The binder in this account covers a mixed patch on the bacterial small ribosomal subunit protein uS5, a component of the ribosome's small subunit. The patch joins a strand, the acidic stretch leading into it, a pair of loops and the ends of nearby helices. It offers both charges, some exposed backbone and a few greasy side chains, so a binder has to match several kinds of chemistry at once. What is called a binding effect here is a prediction by computation, and the structures are computed too; nothing was measured.

Target, uS5: MNQRNRGARSRRDRDERPRSEFDQKTLQVRRVTRVTSGGKRFNISIVLAIGNHRGSVGIGTGKGLDTALALDKALKSAKKNLLLIPVTKTMSIPHRVESKYGSAEVLIMPAPRRGNIAGSAMRSIFNLAGLKDINSKILSGSKNKLNIARATIEALRKLKPVKK

The binder is an antibody Fv, with a heavy chain (HC) and a light chain (LC). Residues are numbered sequentially along each chain, not by an antibody scheme.

Starting design: VH: EVQLVQSGGGLVKPGGSLRLSCAASGITFSDYFMSWVRQAPGKGLEWVSVIRINGNTYYADSVKGRFTISRDNSKNTLYLQMNSLRAEDTAVYYCARHYIGGGGGMRMDYWGQGTLVTVSS VL: DIQMTQSPSSLSASVGDRVTITCRASQSILLDLNWYQQKPGKAPKLLIYAASHLQSGVPSRFSGSGSETEFTLTISSLHPDDFATYYCQQSDINSPYTFGQGTKVEIK

Here is the predicted structure of the unmutated complex.
């Protein structure tokens, strides 16, 4: 959080108070059909990742009649489910982890001095968390971006801090 | 009030070096990505380099190996060290803060005033 | 790298006109698209972020739409203050940021 933000009252910053510390990356945008008593309708569905670049990351989903509504709902969803990753001093992870979610299975491990090696959904999560030097693989054939993202979060949740 | 005040531009011969500075006030400087963006005379904007919160740096292909972005969080100052300068590097150089958070994507919401760098014989 | 192509490169318009500028990405960037305004001799100014969100202090006559590879900036009724150059910029956290080549909006 900014110590002092006199510029927060500028026209450019008014819609952003109180300030959020999370950046975001949309992982998926879809048009979905909904059936109502009045017939078929179309909504926007969004899968969103958020992170503070300091070890916190979250995944959320949202639906709405337009992109802005869906995005706002996805942001609220992601904030409710933040994960704080026990990062190392170098902003990497301390050990290998793996997990499943639905049809997705992922493996995550440290990769000293190799940068982040990941598919696009996993890479977005690592970058939003501020992680460095992570190798990862999708062990399943799944292409479902939400399931991959949730499997990534569940794997990261298994990390244990390094004893100092 | 957020301010980004730039300095360090000027005229330099090809092959020379120059260091640009961007002093920030009104923000917690260490909380933000910072970028350099340049604009050659009569041309569009070209992103040059970024330094992230975790210290990772990234560069446009046109400047890799010649330019180095750095920051001194104790002085709230961003730097661009430019070596092996070429005529093509002639531009106004802007520093910019990347906003992080607020329900939007990555964006450059505050910009410095620009510093002219001229590389010519 | 993700290439960003704006159309048109320039246009002439009168006060009160509706103006539409398009931006095409060489691959999907989902919603990671910003719009900036720049006047001669000035630093760029952020208008739109995340494809459709209006930056604080930007007039409501500006709007953004699109997703994936096709994006549009619209000025519903052009004001004298709106004659400027407009840039789109992809902001994908996984790749180098890139700007479109710009669209100059001139008085007719």
């Amino acid at each position: 959080m900014n110590q002092r933000n006199r510029g927060a009252r500028s026209r450019r910053d008014r819609d952003e108070r109180p300030r959020s510390e999370f950046d975001q990356k949309t992982l998926q945008v879809r048009r979905v059909t909904r059936v109502t008593s009045g017939g078929k309708r179309f909504n926007i569905s969004i899968v969103l990742a958020i992170g503070n670049h300091r070890g916190s990351v979250g995944i959320g989903t949202g639906k709405g009649l337009d992109t802005a509504l869906a995005l706002d709902k996805a942001l609220k969803s992601a904030k409710k489910n933040l994960l704080l990753i026990p990062v190392t001093k170098t902003m990497s992870i301390p050990h290998r982890v793996e997990s499943k979610y639905g049809s997705a299975e992922v493996l995550i491990m440290p990769a000293p001095r190799r940068g982040n090696i990941a598919g696009s959904a996993m890479r977005s999560i690592f970058n939003l968390a501020g992680l460095k030097d992570i190798n990862s693989k999708i062990l399943s054939g799944s292409k479902n971006k939400l399931n991959i993202a949730r499997a990534t979060i569940e794997a990261l949740r298994k990390l244990k801090p390094v004893k100092k | 009030e957020v301010q980004l005040v730039q300095s360090g531009g000027g005229l330099v011969k090809p092959g020379g070096s120059l260091r640009l500075s961007c002093a920030a006030s009104g923000i917690t400087f260490s909380d933000y990505f910072m970028s350099w963006v340049r604009q050659a005379p009569g041309k569009g904007l070209e992103w040059v380099s970024v330094i992230r919160i975790n210290g990772n740096t990234y560069y446009a292909d046109s400047v890799k190996g010649r330019f180095t972005i750095s920051r001194d969080n104790s002085k709230n100052t961003l730097y661009l060290q430019m070596n092996s300068l070429r005529a093509e590097d002639t531009a106004v150089y802007y520093c910019a803060r990347h906003y992080i958070g607020g329900g939007g994507g990555m964006r450059m919401d505050y910009w410095g005033q620009g510093t002219l760098v001229t590389v010519s014989s | 790298d993700i290439q960003m192509t704006q159309s048109p490169s320039s246009l002439s318009a009168s006060v009160g006109d509706r103006v539409t500028i398009t931006c095409r990405a060489s691959q999907s960037i989902l919603l990671d698209l910003n719009w900036y305004q720049q006047k001669p001799g000035k630093a760029p100014k952020l208008l739109i972020y995340a494809a459709s969100h209006l930056q604080s202090g930007v007039p409501s006559r500006f709007s953004g739409s699109g997703s994936e590879t096709e994006f549009t900036l619209t000025i519903s009724s052009l004001h004298p203050d709106d004659f400027a150059t407009y840039y789109c910029q992809q902001s994908d956290i996984n790749s180098p940021y890139t700007f479109g080549q710009g669209t100059k909006v001139e008085i007719k």

In the starting model, the HC lies over target loop residues H53, R54, G130 and K132 and reaches D23 and F22 through its third loop, CDR-H3. HC D31 forms a salt bridge with target R54. The LC sits across the strand around K25, T26 and L27, where LC D32 and D92 both form salt bridges with K25, and it extends to N127 and S124. Each candidate below was a change to the reference, meaning the best design so far.

### Candidate 1: HC I53D

I53 sits in CDR-H2, where its greasy side chain rested against target H53 and R54. The edit put a short, negatively charged aspartate there. The candidate scored far below the reference in the predictions, so the starting design stayed the reference. The model found no trustworthy placement for the variant, so there are no new contacts to read. A likely reason is that aspartate cannot supply the greasy surface that isoleucine laid against H53.

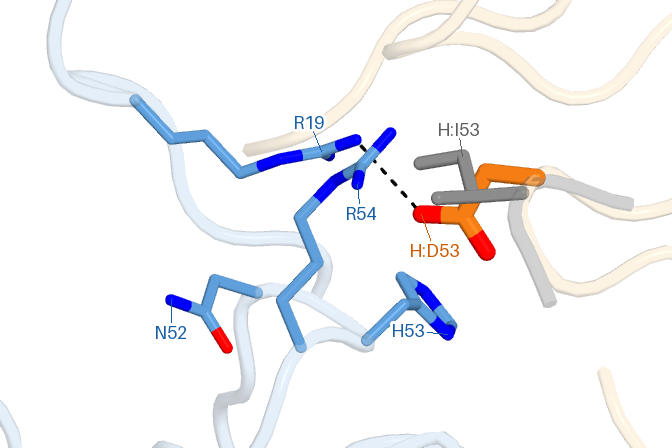
HC I53D, with the old side chain in gray, the new one in orange and target residues R19, N52, H53 and R54 in blue. Throughout, dashed lines are the polar contacts of just the one model drawn; the text follows the consensus of the predictions, so the two can differ.

### Candidate 2: HC D109K

D109 lies near the end of CDR-H3 and had no steady contact with the target. The edit replaced its negative charge with lysine's positive one. By the model, this candidate was more likely to bind, and it became the new reference. K109 formed a salt bridge with target D15. Elsewhere, HC Y99 settled against D15 and LC I93 against K25. The probable reason is charge: this part of uS5 is acidic, which suits lysine better than aspartate.

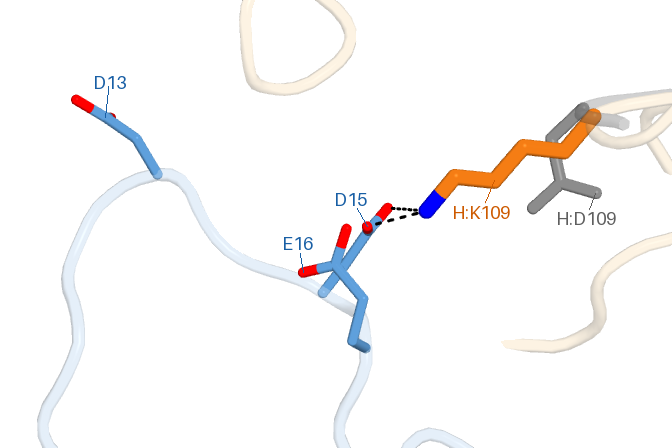
HC D109K, shown with target residues D13, D15 and E16.

### Candidate 3: HC F33D

F33, in CDR-H1, laid its aromatic ring against target H53. The edit swapped the ring for aspartate. Predicted affinity fell by a large margin, and the reference was unchanged. D33 sat close to target D23, a residue of the same charge, and the contact with H53 was gone. HC Y99 also lost its contact with D15, while LC I93 gained one with L128. Losing an aromatic surface and placing two negative charges near each other would plausibly both hurt.

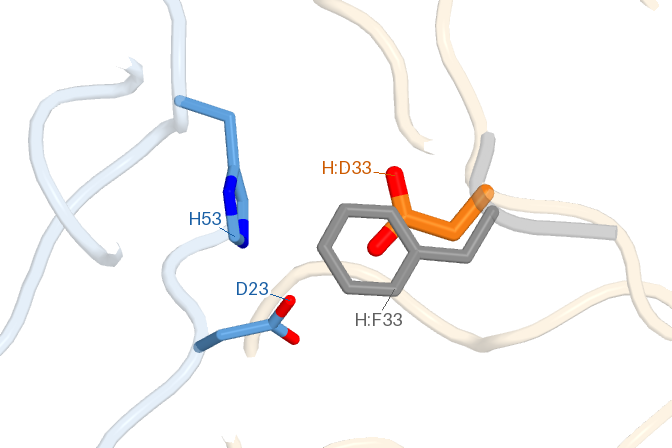
HC F33D, shown with target residues D23 and H53.

### Candidate 4: LC L30R

L30 is in CDR-L1, where it lay along the target strand at T26, L27 and V29. The edit exchanged this greasy residue for a long, positively charged arginine. It was expected to enhance affinity, and the design carrying both D109K and L30R became the reference. R30 still touched T26 and L27, traded V29 for Q28, and made a side-chain hydrogen bond to the backbone of L27. Against that, it came close to K145, a like charge, and two HC contacts disappeared: Y99 with D15, and the backbone pairing of G101 with F22. With gains and losses together, the contacts do not settle why the prediction improved.

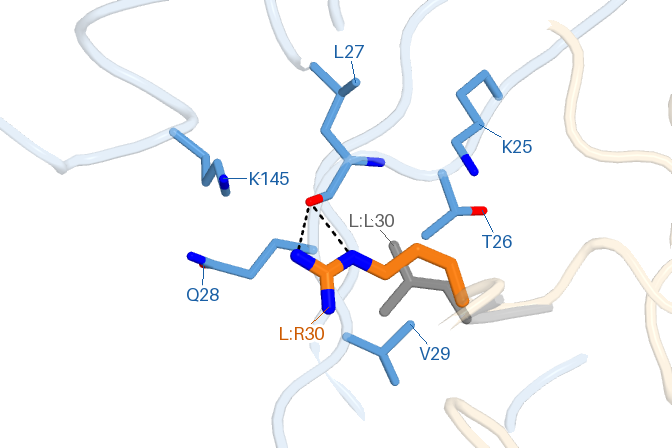
LC L30R, shown with target residues K25, T26, L27, Q28, V29 and K145.

### Candidate 5: LC I93R

I93, in CDR-L3, nestled against target K25 and N127. The edit brought in arginine, which is longer and positively charged. The candidate was much less likely to bind, by the model, and the reference held. No reliable placement emerged, so any explanation is tentative. One that fits is that a positive charge is poorly suited to a spot beside K25, where isoleucine had offered a neutral, greasy surface.

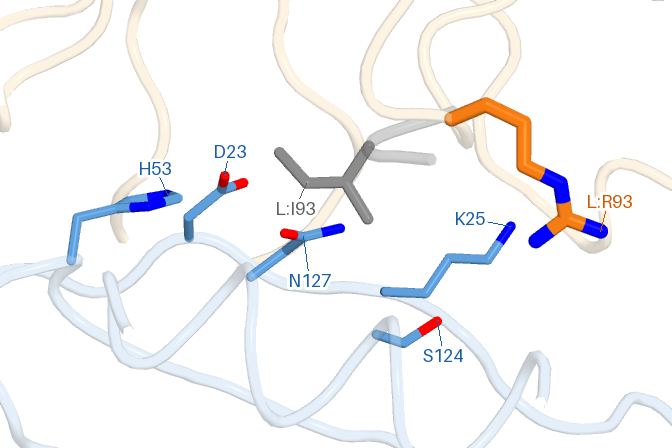
LC I93R, laid onto the earlier design's pose, with target residues D23, K25, H53, S124 and N127.

### Candidate 6: HC I53S

This candidate returned to I53 in CDR-H2, still lying against target H53 and R54. Serine is small and polar but, unlike aspartate, uncharged. The edit was expected to reduce affinity greatly, and the reference stayed as it was. S53 kept only a faint touch on H53 and lost R54. Since the neutral serine and the charged aspartate both did badly, the shared loss of greasy bulk is the more likely cause, rather than charge alone.

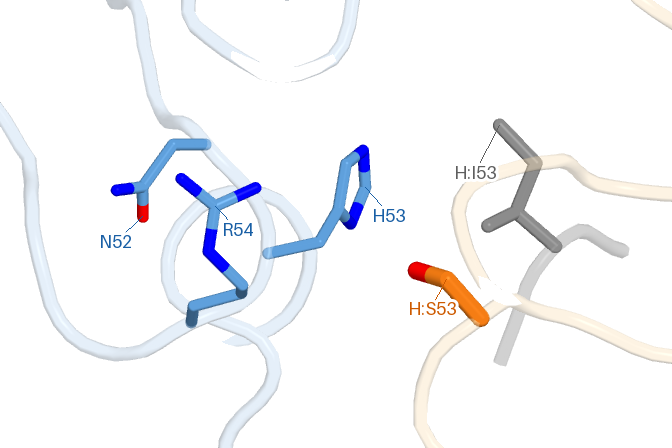
HC I53S, shown with target residues N52, H53 and R54.

### Candidate 7: HC N54D

N54, next along CDR-H2, was well anchored. Its side chain hydrogen-bonded to the backbone of target G130, its own backbone hydrogen-bonded to K132, and it also lay against K132. Aspartate is nearly the same size but carries a negative charge in place of a neutral amide. The candidate scored far below the reference, which was kept. D54 only grazed H53, G130 and K132, and both hydrogen bonds were gone. HC N56 also lost K132, and HC M106 lost its backbone hydrogen bond to D23. It appears that the neutral amide suits this spot, and that being near the positive K132 was not enough to make aspartate a substitute.

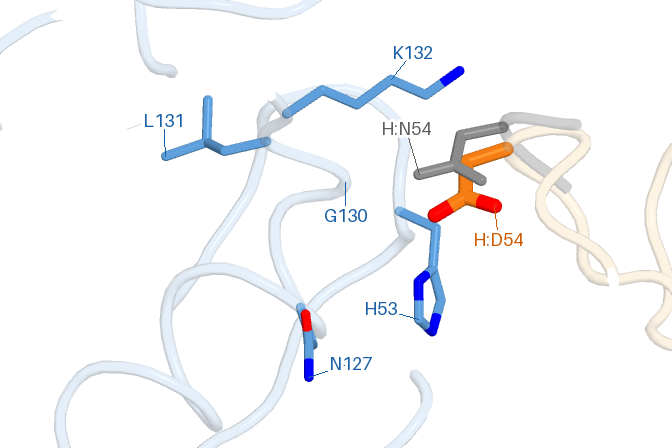
HC N54D, shown with target residues H53, N127, G130, L131 and K132.

### Candidate 8: HC M106K

M106, in CDR-H3, touched target D23 with its side chain and hydrogen-bonded to it through its backbone. The edit placed a positive charge beside that acidic residue. Predicted affinity was essentially unchanged, so the edit was not carried forward. K106 formed a salt bridge with D23 and a side-chain hydrogen bond to the backbone of Q24, but the backbone bond to D23 was lost. The whole pose shifted, and HC Y99 came to rest on E16. The new charge pairing may simply have been offset by what the shift cost.

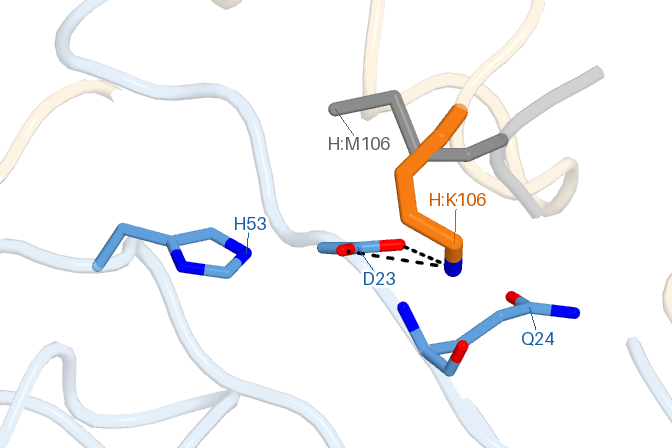
HC M106K, shown with target residues D23, Q24 and H53.

### Candidate 9: HC R52Y

R52 begins the tip of CDR-H2 and made only a glancing contact with target N127. The edit replaced its flexible, charged side chain with an aromatic ring. Affinity was predicted to fall sharply, and the reference remained in place. The model gave no dependable position for the variant. Because R52 had so little contact to lose, the contacts do not explain the size of the drop.

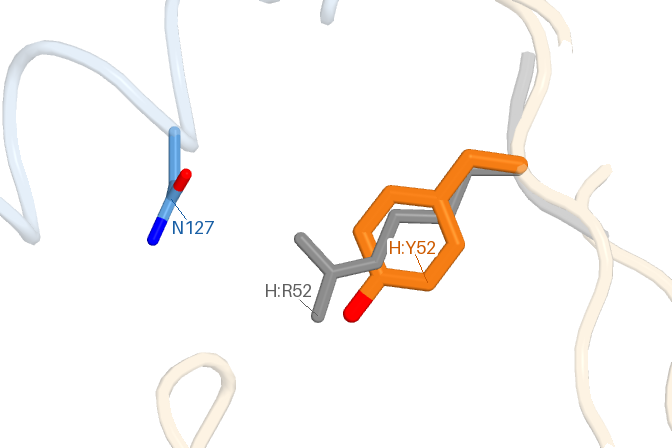
HC R52Y, laid onto the earlier design's pose, with target residue N127.

### Candidate 10: HC I100F

I100 sits in CDR-H3 and rested on target E21, F22 and D23. The edit kept the side chain greasy but made it larger and aromatic. This candidate scored above the reference in the predictions and replaced it, so the reference now held D109K, L30R and I100F. F100 kept all three contacts and added H53. Around it, HC D31 met R19, HC R97 formed a salt bridge with E16, and HC Y99 lay against E16. LC H53 lost its contacts with target A68 and L71. The ring's greater reach is a reasonable explanation, though the neighbouring changes may have contributed.

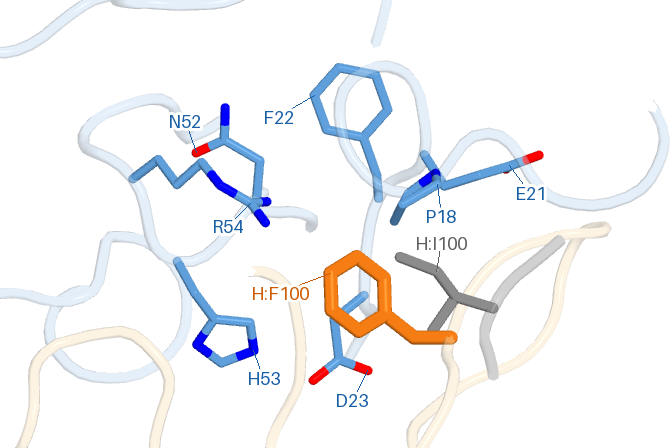
HC I100F, shown with target residues P18, E21, F22, D23, N52, H53 and R54.

### Candidate 11: HC Y99R

Y99, also in CDR-H3, now lay against target E16 and P18, with a side-chain hydrogen bond to the backbone of R17. Arginine offered a positive charge to the acidic surroundings in place of the ring. By the model it was less likely to bind, and the reference was retained. R99 did form salt bridges with E16 and E21 and a hydrogen bond to the backbone of D15. However, the contact with P18 went, as did those of HC D31 with R19, HC G102 with E21 and LC I93 with N127; LC H53 regained L71. The new charge pairs apparently did not make up for the tyrosine's contacts and the losses around it.

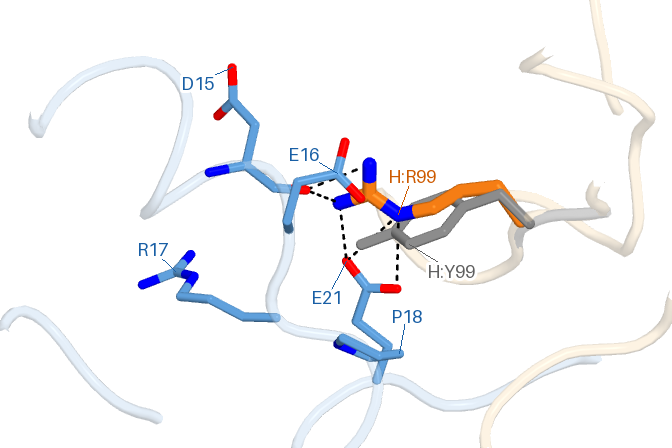
HC Y99R, shown with target residues D15, E16, R17, P18 and E21.

### Candidate 12: HC G104H

G104 is in the glycine run of CDR-H3 and brushed target F22 and Q24. The edit gave this bare position a sizeable ring. Predicted affinity fell, and the reference stood. H104 added only light touches on L71 and L75. Meanwhile, HC D31 lost both its contact and its salt bridge with R19, and HC Y99 came away from E16. A bulky side chain probably disturbed how the loop sat.

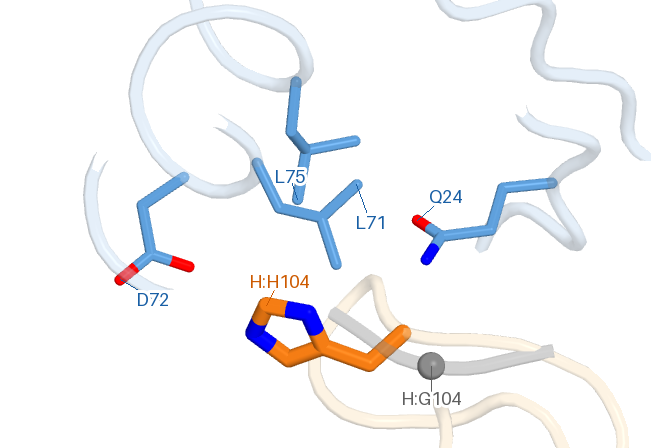
HC G104H, shown with target residues Q24, L71, D72 and L75.

### Candidate 13: HC Y110L

Y110, at the end of CDR-H3, lay against target E16 and hydrogen-bonded to it. Leucine is greasy and cannot make that side-chain hydrogen bond. The candidate came out level with the reference in predicted affinity, and the edit was not adopted. L110 had no steady contact with the target. The salt bridge of HC R97 with E16 and the contact of HC Y99 with P18 were lost as well. The contacts alone would suggest a penalty, so they do not explain the even result.

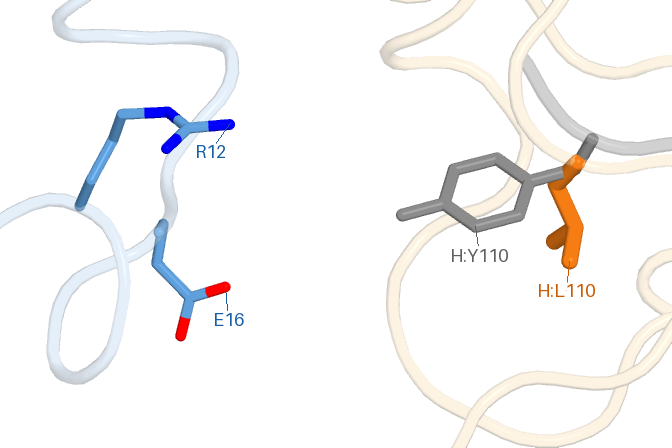
HC Y110L, shown with target residues R12 and E16.

### Candidate 14: HC G104S

This candidate revisited G104, with its slight contacts to target F22 and Q24. Serine is about the smallest polar side chain that could be added. The edit was expected to reduce affinity, and the reference did not change. The backbone of S104 gained a hydrogen bond to Q24, but HC Y99 lost P18. As both the small serine and the larger histidine scored lower, the position may favor having no side chain at all.

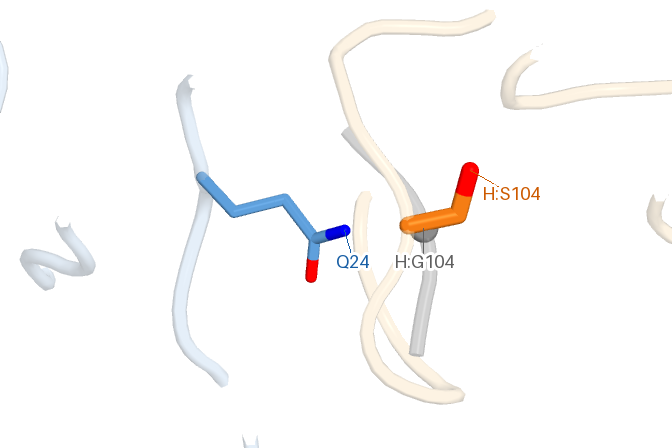
HC G104S, shown with target residue Q24.

### Candidate 15: HC D31L

D31, in CDR-H1, was busy in the reference: it touched target P18 and R19, formed salt bridges with R19 and R54, and made a backbone hydrogen bond to R54. The edit removed its charge and added greasy bulk. The model expected no real change in affinity, and D31 was kept. L31 held on to P18 and R19 but lost the salt bridges and the backbone bond, while HC Y110 lost its contacts with E16. Leucine's greasy contact may have compensated for the missing charge.

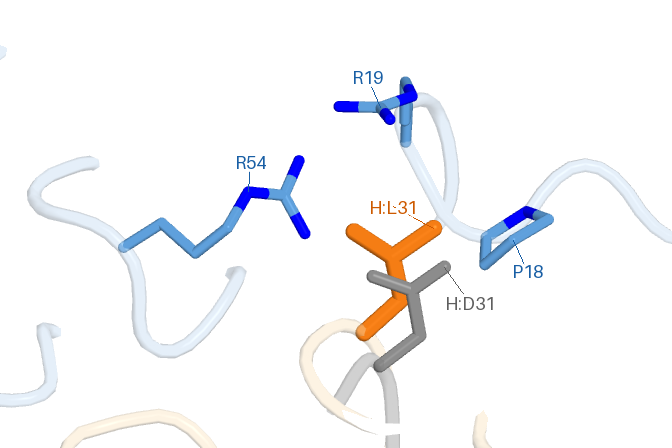
HC D31L, shown with target residues P18, R19 and R54.

### Candidate 16: LC R30G

The last candidate went back to LC R30, which lay on target T26 and L27, hydrogen-bonded to the backbone of L27 and sat near the like-charged K145. Glycine removed the side chain altogether. Predicted affinity held steady, and the reference kept its arginine. G30 only skimmed T26, while LC E68 moved against V29. Losing the arginine's contacts may have been balanced by relief from the nearby K145.

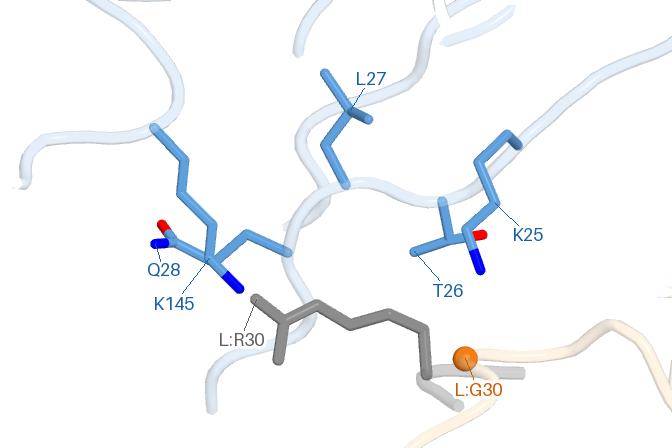
LC R30G, shown with target residues K25, T26, L27, Q28 and K145.

### The best design, and what this target wants

The best design was the one reached with I100F, carrying HC D109K, HC I100F and LC L30R. Its predicted affinity was far above that of the starting design.

Final design: VH: EVQLVQSGGGLVKPGGSLRLSCAASGITFSDYFMSWVRQAPGKGLEWVSVIRINGNTYYADSVKGRFTISRDNSKNTLYLQMNSLRAEDTAVYYCARHYFGGGGGMRMKYWGQGTLVTVSS VL: DIQMTQSPSSLSASVGDRVTITCRASQSIRLDLNWYQQKPGKAPKLLIYAASHLQSGVPSRFSGSGSETEFTLTISSLHPDDFATYYCQQSDINSPYTFGQGTKVEIK

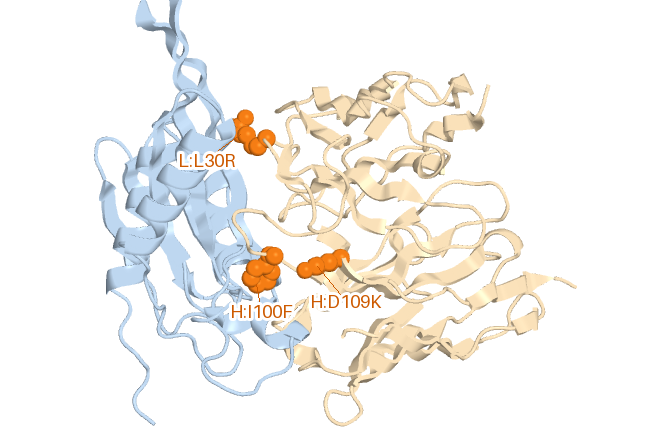
The whole final complex, with the target in pale blue, the binder in pale orange and the side chains that differ from the start as orange spheres.

The predictions favor a binder that meets target H53 with greasy and aromatic side chains. HC I53 should stay greasy, since both aspartate and serine did badly. HC F33 should not become acidic so close to D23. At HC 100, phenylalanine was favored over isoleucine. Beside these, HC N54 should keep its neutral amide facing G130 and K132.

Around D15 and E16, a positive charge at HC 109 was favored, but charge is not a universal answer: arginine in place of HC Y99 scored lower despite new salt bridges. HC G104 is best left as glycine, and HC R52 is best left alone, though the reason is unclear.

On the LC, I93 should avoid a positive charge next to K25. LC D32 and D92 form salt bridges with that lysine, and LC N94 hydrogen-bonds to S124 and N127; these look worth keeping, but no edit tested them. LC position 30 favored arginine over leucine, yet glycine did as well as arginine, so the arginine's own contacts seem not to be essential. HC D31, M106 and Y110 each tolerated the one change tried, which makes them reasonable places to explore further.